Engineer: The target is a phage tail assembly protein from Piscirickettsiaceae: MAKADERMKNVVLPTPQKIGGEKVESITLRKPFSGELRGLSVLDVVKMQVDTLATLMPRITTPSITPEEFATLEPENLAELSMEIAGFFTGEKSRKT

The starting binder is a nanobody, numbered sequentially along its chain: QVQLVESGGGLVQAGGSLRLSCAASGRTLSILVMGWFRQAPGKEREFVAAIVWTDGRTYYADSVKGRFTISRDNAKNTVYLQMNSLKPEDTAVYYCAADNYLRYDLTEDNFDYWGQGTQVTVSS

The predicted pose of the binder on its target:
């Protein structure tokens, strides 16, 4: 059975937004490894604590969402990205639901 | 909604080559991974190859490594499967598949979008 070496999601933004000088309609999220979580509480990530997400997102988004861009994320984009990030921590269940 | 359309199947002698194409249309912004599965008569559908749309990394089943190459053409929203050194065991219906999520296990349950399939028959 073939296996991928990484888990990733392509998240379509509810509202396209300027990241890295370009208006983007989607952001690719990478499942963080322990190194990217260094200095952060895993519980705070799962609870979607905003200060914690502001630190984590630049590390795992493509294009990278800078801290300045994070501060101006539309609320619906922040909510969508945060929810998908938290989902990495609840195990990989079927997407059939 | 994503629609996938395969082409390029046919009859070929062992040792020959075929190139399959899969064109994606519709809401293609959501796609992160595209690939190919195959199903021989009386067998379960099995993974063949996949390519990550955004960075081009590839994955192959062990049975096809070194013989098959997956590639993509961004301008055409199309992925290709170049099949070389074909064997009778490669005879199957080949299905294009796509998903917005790259999971560790590359199984049919992890792909939401499917083409109708194209028959490849390799004669001895």
């Amino acid at each position: 059975m073939a296996k991928a070496d990484e888990r990733m999601k392509n998240v379509v933004l509810p509202t396209p937004q300027k990241i890295g000088g370009e208006k983007v309609e989607s952001i690719t999220l990478r499942k963080p490894f322990s190194g990217e979580l260094r200095g952060l509480s895993v519980l705070d990530v799962v609870k979607m604590q905003v200060d914690t997400l502001a630190t984590l997102m630049p590390r795992i988004t493509t294009p990278s969402i800078t801290p300045e861009e994070f501060a101006t994320l539309e609320p619906e984009n922040l909510a969508e990205l945060s929810m998908e990030i938290a989902g990495f921590f609840t195990g990989e269940k079927s997407r059939k639901t | 909604q994503v629609q996938l359309v395969e082409s390029g199947g046919g009859l070929v002698q062992a040792g020959g080559s075929l190139r399959l194409s899969c064109a994606a249309s519709g809401r293609t912004l959501s796609i992160l991974v595209m690939g190919w599965f195959r199903q021989a008569p009386g067998k379960e559908r099995e993974f063949v190859a996949a390519i990550v749309w955004t960075d081009g990394r590839t994955y192959y089943a062990d049975s096809v490594k070194g013989r098959f190459t997956i590639s993509r053409d961004n301008a055409k929203n199309t992925v290709y499967l170049q099949m070389n050194s074909l064997k009778p065991e490669d005879t199957a219906v080949y299905y294009c598949a796509a998903d917005n999520y790259l999971r560790y296990d590359l199984t049919e349950d992890n792909f939401d979008y499917w083409g109708q399939g194209t028959q490849v028959t390799v004669s001895s």

Analyst: None of these binders has been made or tested, so every structure and binding effect is a prediction.

Engineer: Imagine the starting design with only Y59F. How does its predicted affinity compare?

Analyst: Predicted affinity is lower. The binder's Y59, in CDR2, rests against target A4 and D5 and hydrogen-bonds to D5. The mutant cannot be placed reliably, but phenylalanine lacks the hydroxyl, which suggests that bond matters.

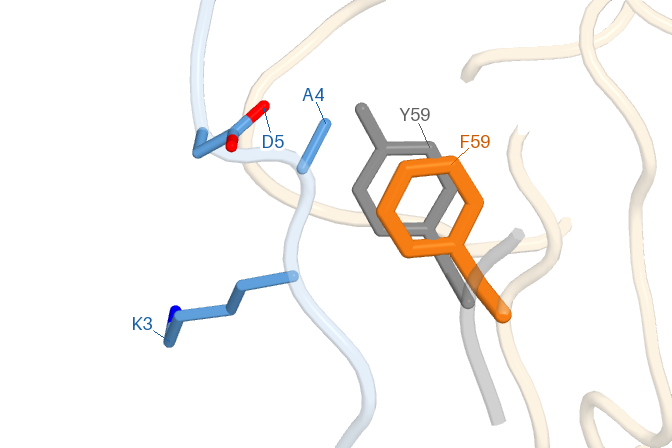
Y59F beside target K3, A4 and D5, with the old side chain gray, the new one orange and target residues blue. Each close-up shows one of several predicted models, with close polar atoms joined by dashes; the discussion ignores those that don't recur across predictions.

Engineer: Is R57K expected to bind less well than the current lead, still the starting design?

Analyst: No, comparable binding is expected. CDR2's R57 forms salt bridges with target D5 and E6 and touches M8. Lysine keeps only the D5 bridge, while binder D112 gains one with target R95. Retaining the positive charge may be enough.

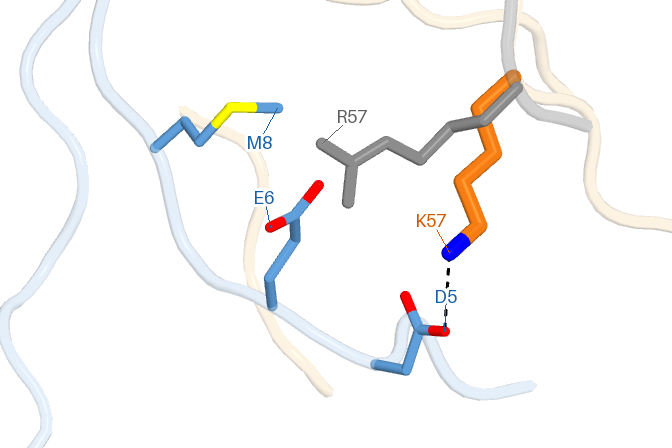
R57K with target D5, E6 and M8.

Engineer: Plainly, does L106F help or harm modelled binding?

Analyst: Neither, by prediction. Both side chains at this CDR3 position lie against target A2, K3 and A4. A backbone hydrogen bond to A2 goes, while binder R57 and Y59 gain contact with target E6 and K3, respectively. There seems to be room for a ring, without benefit.

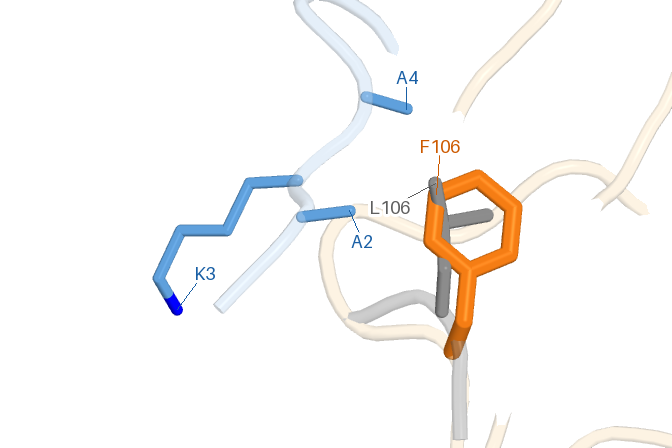
L106F with target A2, K3 and A4.

Engineer: How does L32G compare?

Analyst: Its predicted affinity is far lower. L32, in CDR1, nestles against target M8 and K9, and the mutant has no dependable modelled position. Glycine probably removes important nonpolar contact, and may also loosen the loop.

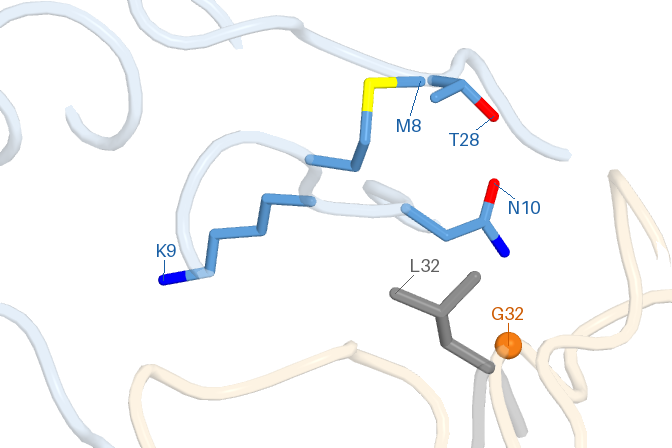
L32G with target M8, K9, N10 and T28.

Engineer: Should we anticipate weaker binding from L102K?

Analyst: Yes, much weaker binding is anticipated. CDR3's L102 contacts target A4 and M8, and its backbone hydrogen-bonds to that of M8. The mutant's placement is uncertain, but burying a charge among those nonpolar side chains is likely costly.

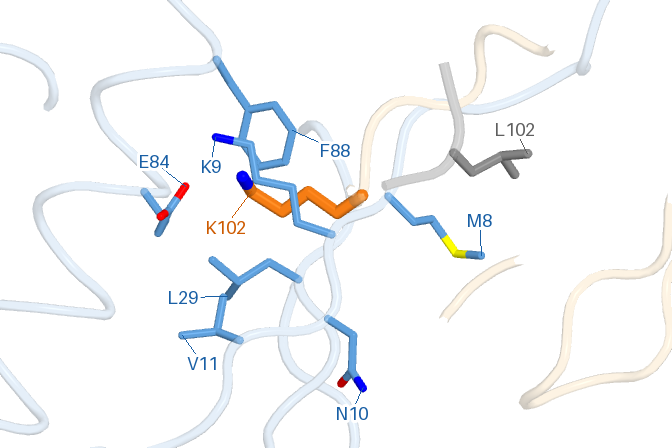
L102K laid onto the earlier design's pose, with target M8, K9, N10, E84 and F88.

Engineer: Does R103W help or harm?

Analyst: It harms predicted binding. R103, in CDR3, lies along target E92 and R95. No reliable arrangement emerges with tryptophan, so I can only infer that its broad, rigid rings suit this polar patch poorly.

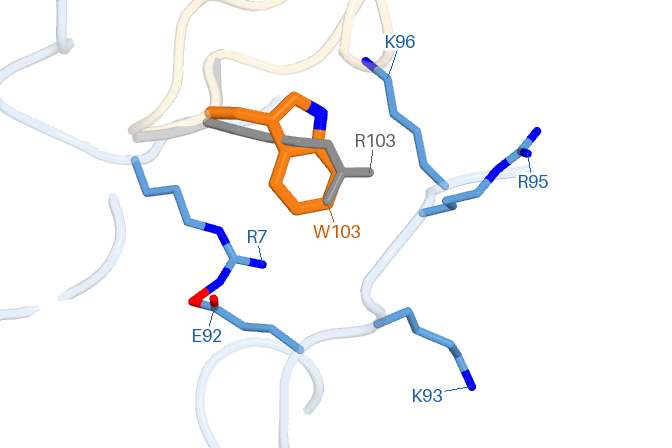
R103W with target R7, E92, R95 and K96.

Engineer: Suppose the only change is R57D.

Analyst: Computed affinity falls. Aspartate cannot replace arginine's salt bridges to target D5 and E6, and would probably repel both. The mutant's geometry is unresolved, but with lysine tolerated, charge is the likely explanation.

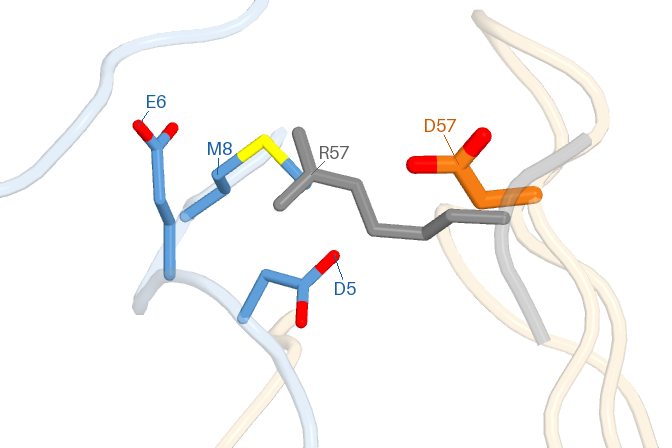
R57D with target D5, E6 and M8.

Engineer: Is R27M+L29P+L106T predicted to bind less well?

Analyst: Yes, far less well in the prediction, with no trustworthy placement. In CDR1, R27 has no consistent target contact, while L29 touches target E25 and makes a backbone hydrogen bond to N10. Proline could distort that loop, and threonine at 106 offers less nonpolar surface to target A2 through A4. No single change can be blamed.

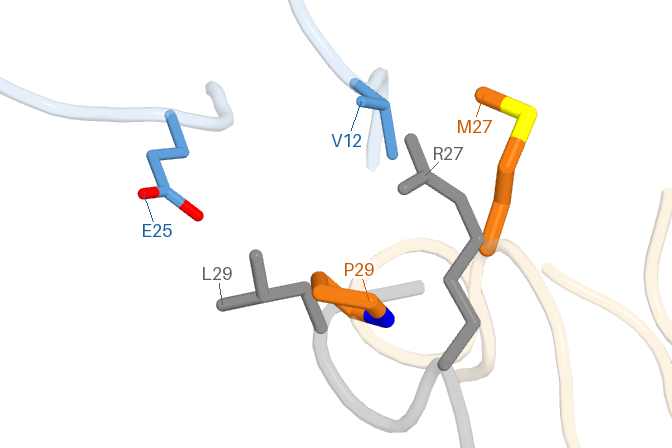
L29P and R27M with target V12 and E25.

Engineer: Is T107S a help or a harm?

Analyst: Neither, really, as modelled. CDR3's T107 touches target M1. Serine loses that contact, while binder L32 picks up target N10. The contact at the target's very tip appears dispensable.

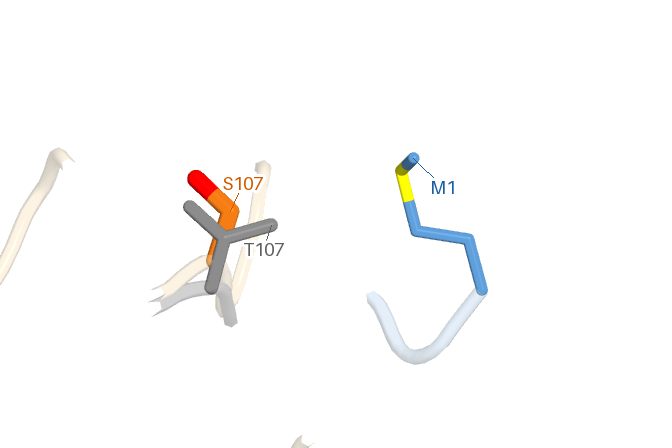
T107S with target M1.

Engineer: What happens to computed affinity with Y59H?

Analyst: It is predicted to drop, and the complex is poorly defined. Histidine can donate a hydrogen bond, but it is shorter than tyrosine and may not reach target D5 while covering A4. Together with phenylalanine, this suggests the site wants both ring and hydroxyl.

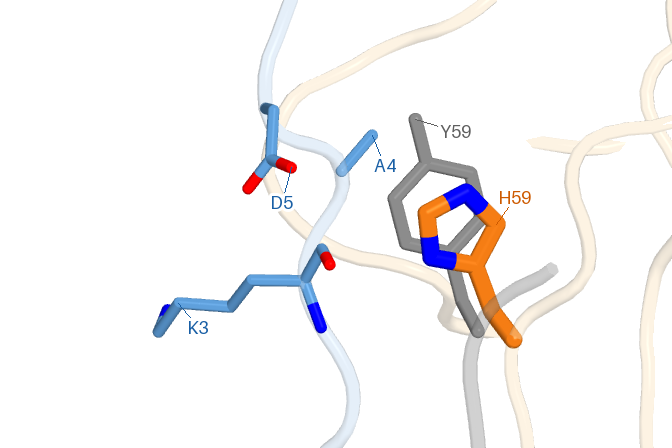
Y59H with target K3, A4 and D5.

Engineer: Do you expect L32A+Y59D+L102A to weaken binding?

Analyst: Yes, a large loss is expected. Both leucines that meet target M8 shrink, and an acid replaces the tyrosine bonded to target D5. Lost packing and repulsion are both plausible, but the mutant has no credible placement and the effects cannot be separated.

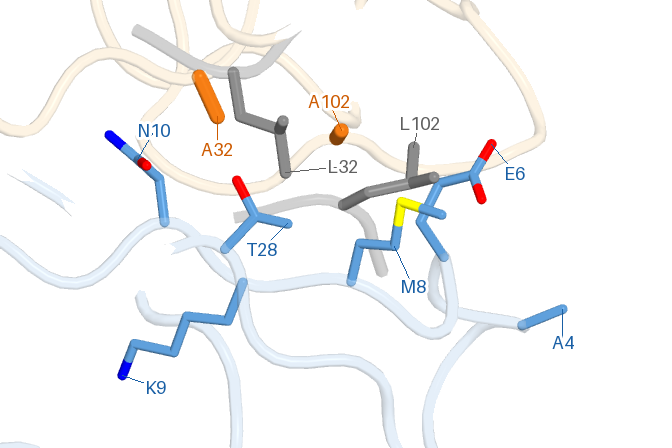
L102A and L32A with target A4, M8, K9 and N10.

Engineer: Does T54I help or harm?

Analyst: It helps predicted binding. T54, in CDR2, only grazes target T28, whereas isoleucine settles against it. Binder S30 also gains a backbone hydrogen bond to target N10. The larger nonpolar side chain probably fills spare space at this strand. T54I becomes the current lead.

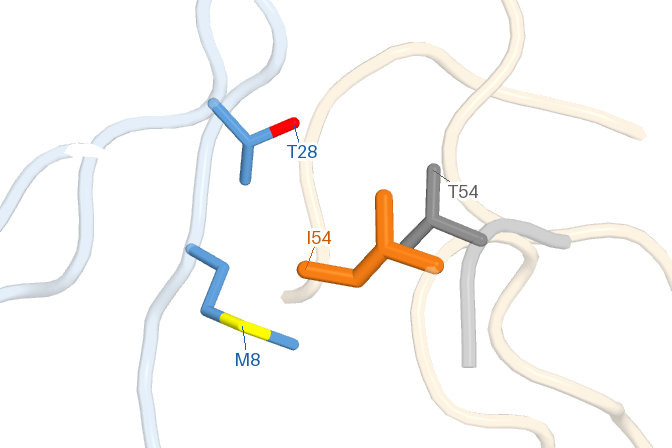
T54I with target M8 and T28.

Engineer: Add F111I to that lead. How does modelled affinity compare?

Analyst: Predicted affinity is far lower, and the binder's position becomes uncertain. CDR3's F111 merely brushes target R95, so the contacts don't explain this. Perhaps the ring supports the loop's own shape.

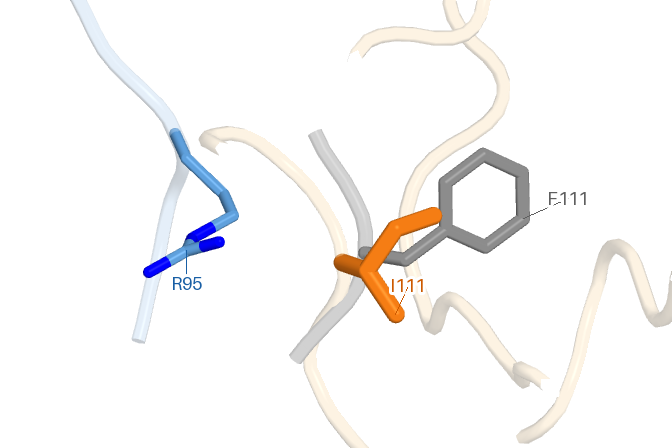
F111I laid onto the earlier design's pose, with target R95.

Engineer: Is R103Y expected to bind less well than the current lead?

Analyst: No, similar binding is anticipated. Arginine's contacts with target E92 and R95 give way to tyrosine lying against K96, apparently an even trade. The position seems to need no positive charge, and accepts this ring better than tryptophan's.

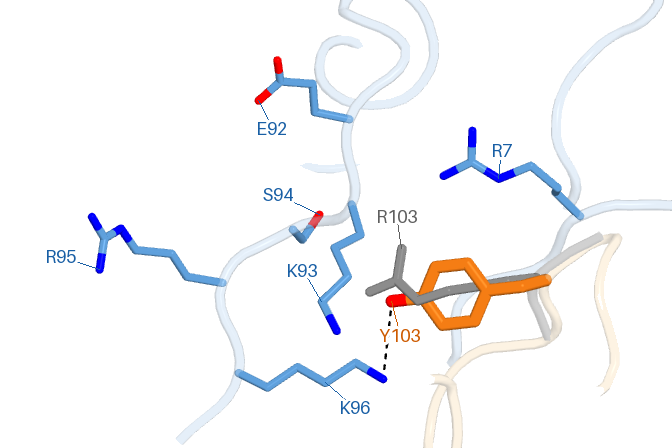
R103Y with target E92, R95 and K96.

Engineer: Does L29R help or harm?

Analyst: Neither, in the prediction. Arginine keeps the backbone bond to target N10 and the contact with E25, adding a salt bridge to E25. Elsewhere, binder D105 gains target M1 and binder Y101 loses target F88. The bridge may earn little because water competes for both charges.

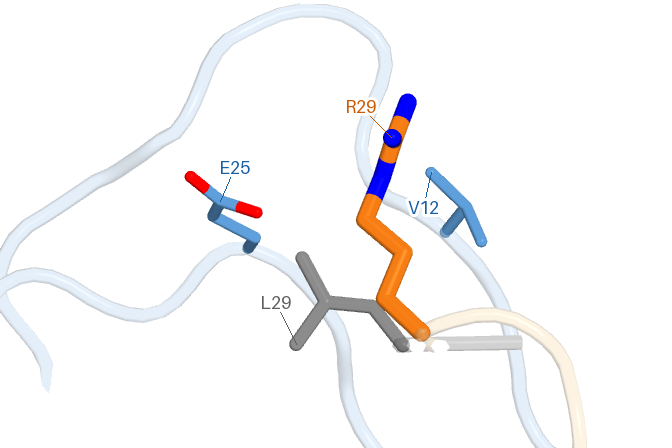
L29R with target V12 and E25.

Engineer: How does R57K compare now that I54 is present?

Analyst: Modelled affinity is roughly unchanged. Lysine again keeps the bridge to target D5 and gives up E6. Binder Y104 gains contact with D5, while S30 loses its bond to target N10. The lead keeps arginine.

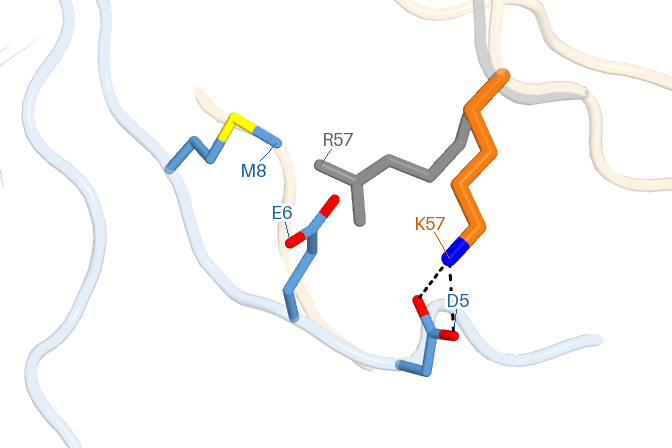
R57K with target D5, E6 and M8.

Engineer: Would you anticipate weaker binding from L29R+V52I+R103Y?

Analyst: No, better binding is predicted. R29 again bridges to target E25, and Y103 now leans on target R95 and hydrogen-bonds to the backbone of R95 and K96. In CDR2, I52 only skims target M8, as valine does. Binder Y101 trades target R7 and M8 for a hydrogen bond to E84.

L29R and R103Y are each neutral alone, but V52I is never isolated, so the credit belongs to the combination. All three join T54I in the current lead.

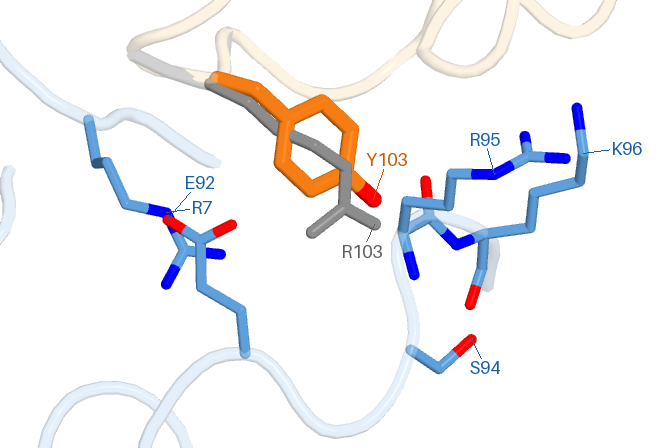
R103Y with target R7, E92, R95 and K96.

Engineer: Plainly, does Y101A help or harm?

Analyst: It helps, according to the prediction. CDR3's Y101 touches target K9 and hydrogen-bonds to E84, and alanine keeps only the K9 contact. That doesn't explain a gain, though the tyrosine's shifting partners hint at an awkward fit. Y101A is carried forward.

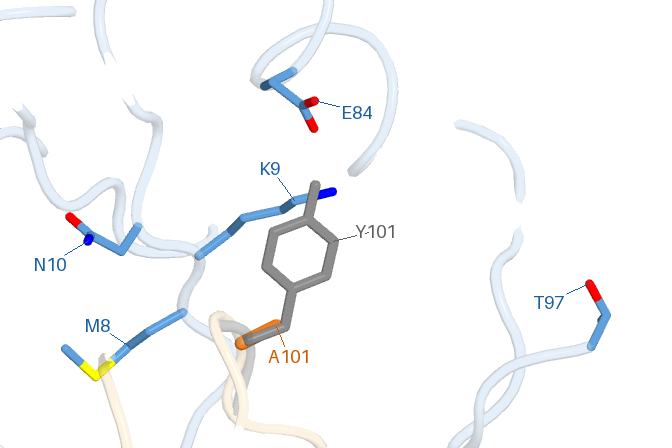
Y101A with target K9 and E84.

Engineer: Imagine the current lead with Y103G. How does it compare?

Analyst: Its computed affinity is lower. In this lead, Y103 rests against target R7, S94 and K96, whereas glycine makes only glancing contact with A4, E6 and R7. Binder D109 also loses its salt bridge to target R95, and D112 its packing against K96. Tyrosine probably helps hold the target's tail against CDR3, and it stays.

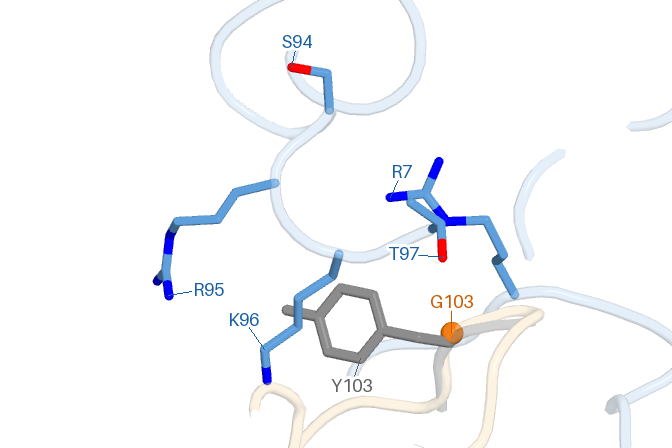
Y103G with target R7, S94, R95 and K96.

Engineer: Which design is best overall?

Analyst: The one carrying L29R+V52I+T54I+Y101A+R103Y. It is predicted to bind far better than the start, with moderate confidence in the modelled interface.

Its sequence is: QVQLVESGGGLVQAGGSLRLSCAASGRTRSILVMGWFRQAPGKEREFVAAIIWIDGRTYYADSVKGRFTISRDNAKNTVYLQMNSLKPEDTAVYYCAADNALYYDLTEDNFDYWGQGTQVTVSS

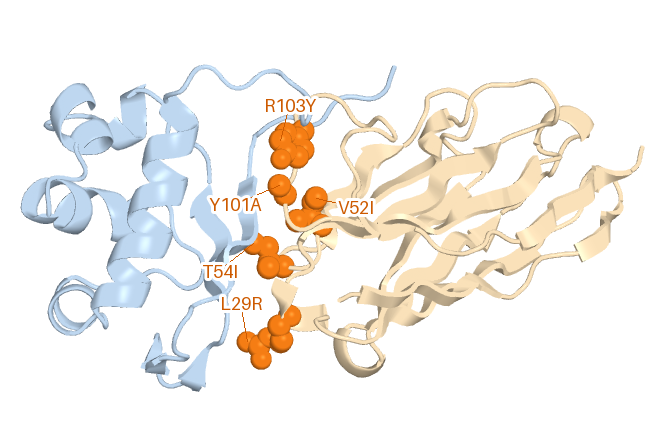
The whole final complex, with the target pale blue, the binder pale orange and side chains that differ from the start as orange spheres.

Engineer: What does this target want from a binder?

Analyst: The predictions favor a grip on its N-terminal stretch, with backbone hydrogen bonds from binder N100, L102 and Y104 to target N10, M8 and A4. They favor nonpolar side chains around target M8: leucines at binder 32 and 102, and isoleucine at 54, which also reaches target T28 and T62. The acidic D5 and E6 suit a positive charge at binder 57, with tyrosine at 59 bonding to D5.

At the target's basic tail, the best model has binder Y103 against K96, with D99, D109 and D112 forming salt bridges to R95 or K96. Alanine is favored over tyrosine at binder 101, and F111 is worth keeping despite its slight contact. Positions 29, 106 and 107 allow some variation.

The predictions argue against glycine at binder 32, lysine at 102, aspartate at 57, phenylalanine or histidine at 59, isoleucine at 111, and either tryptophan or glycine at 103.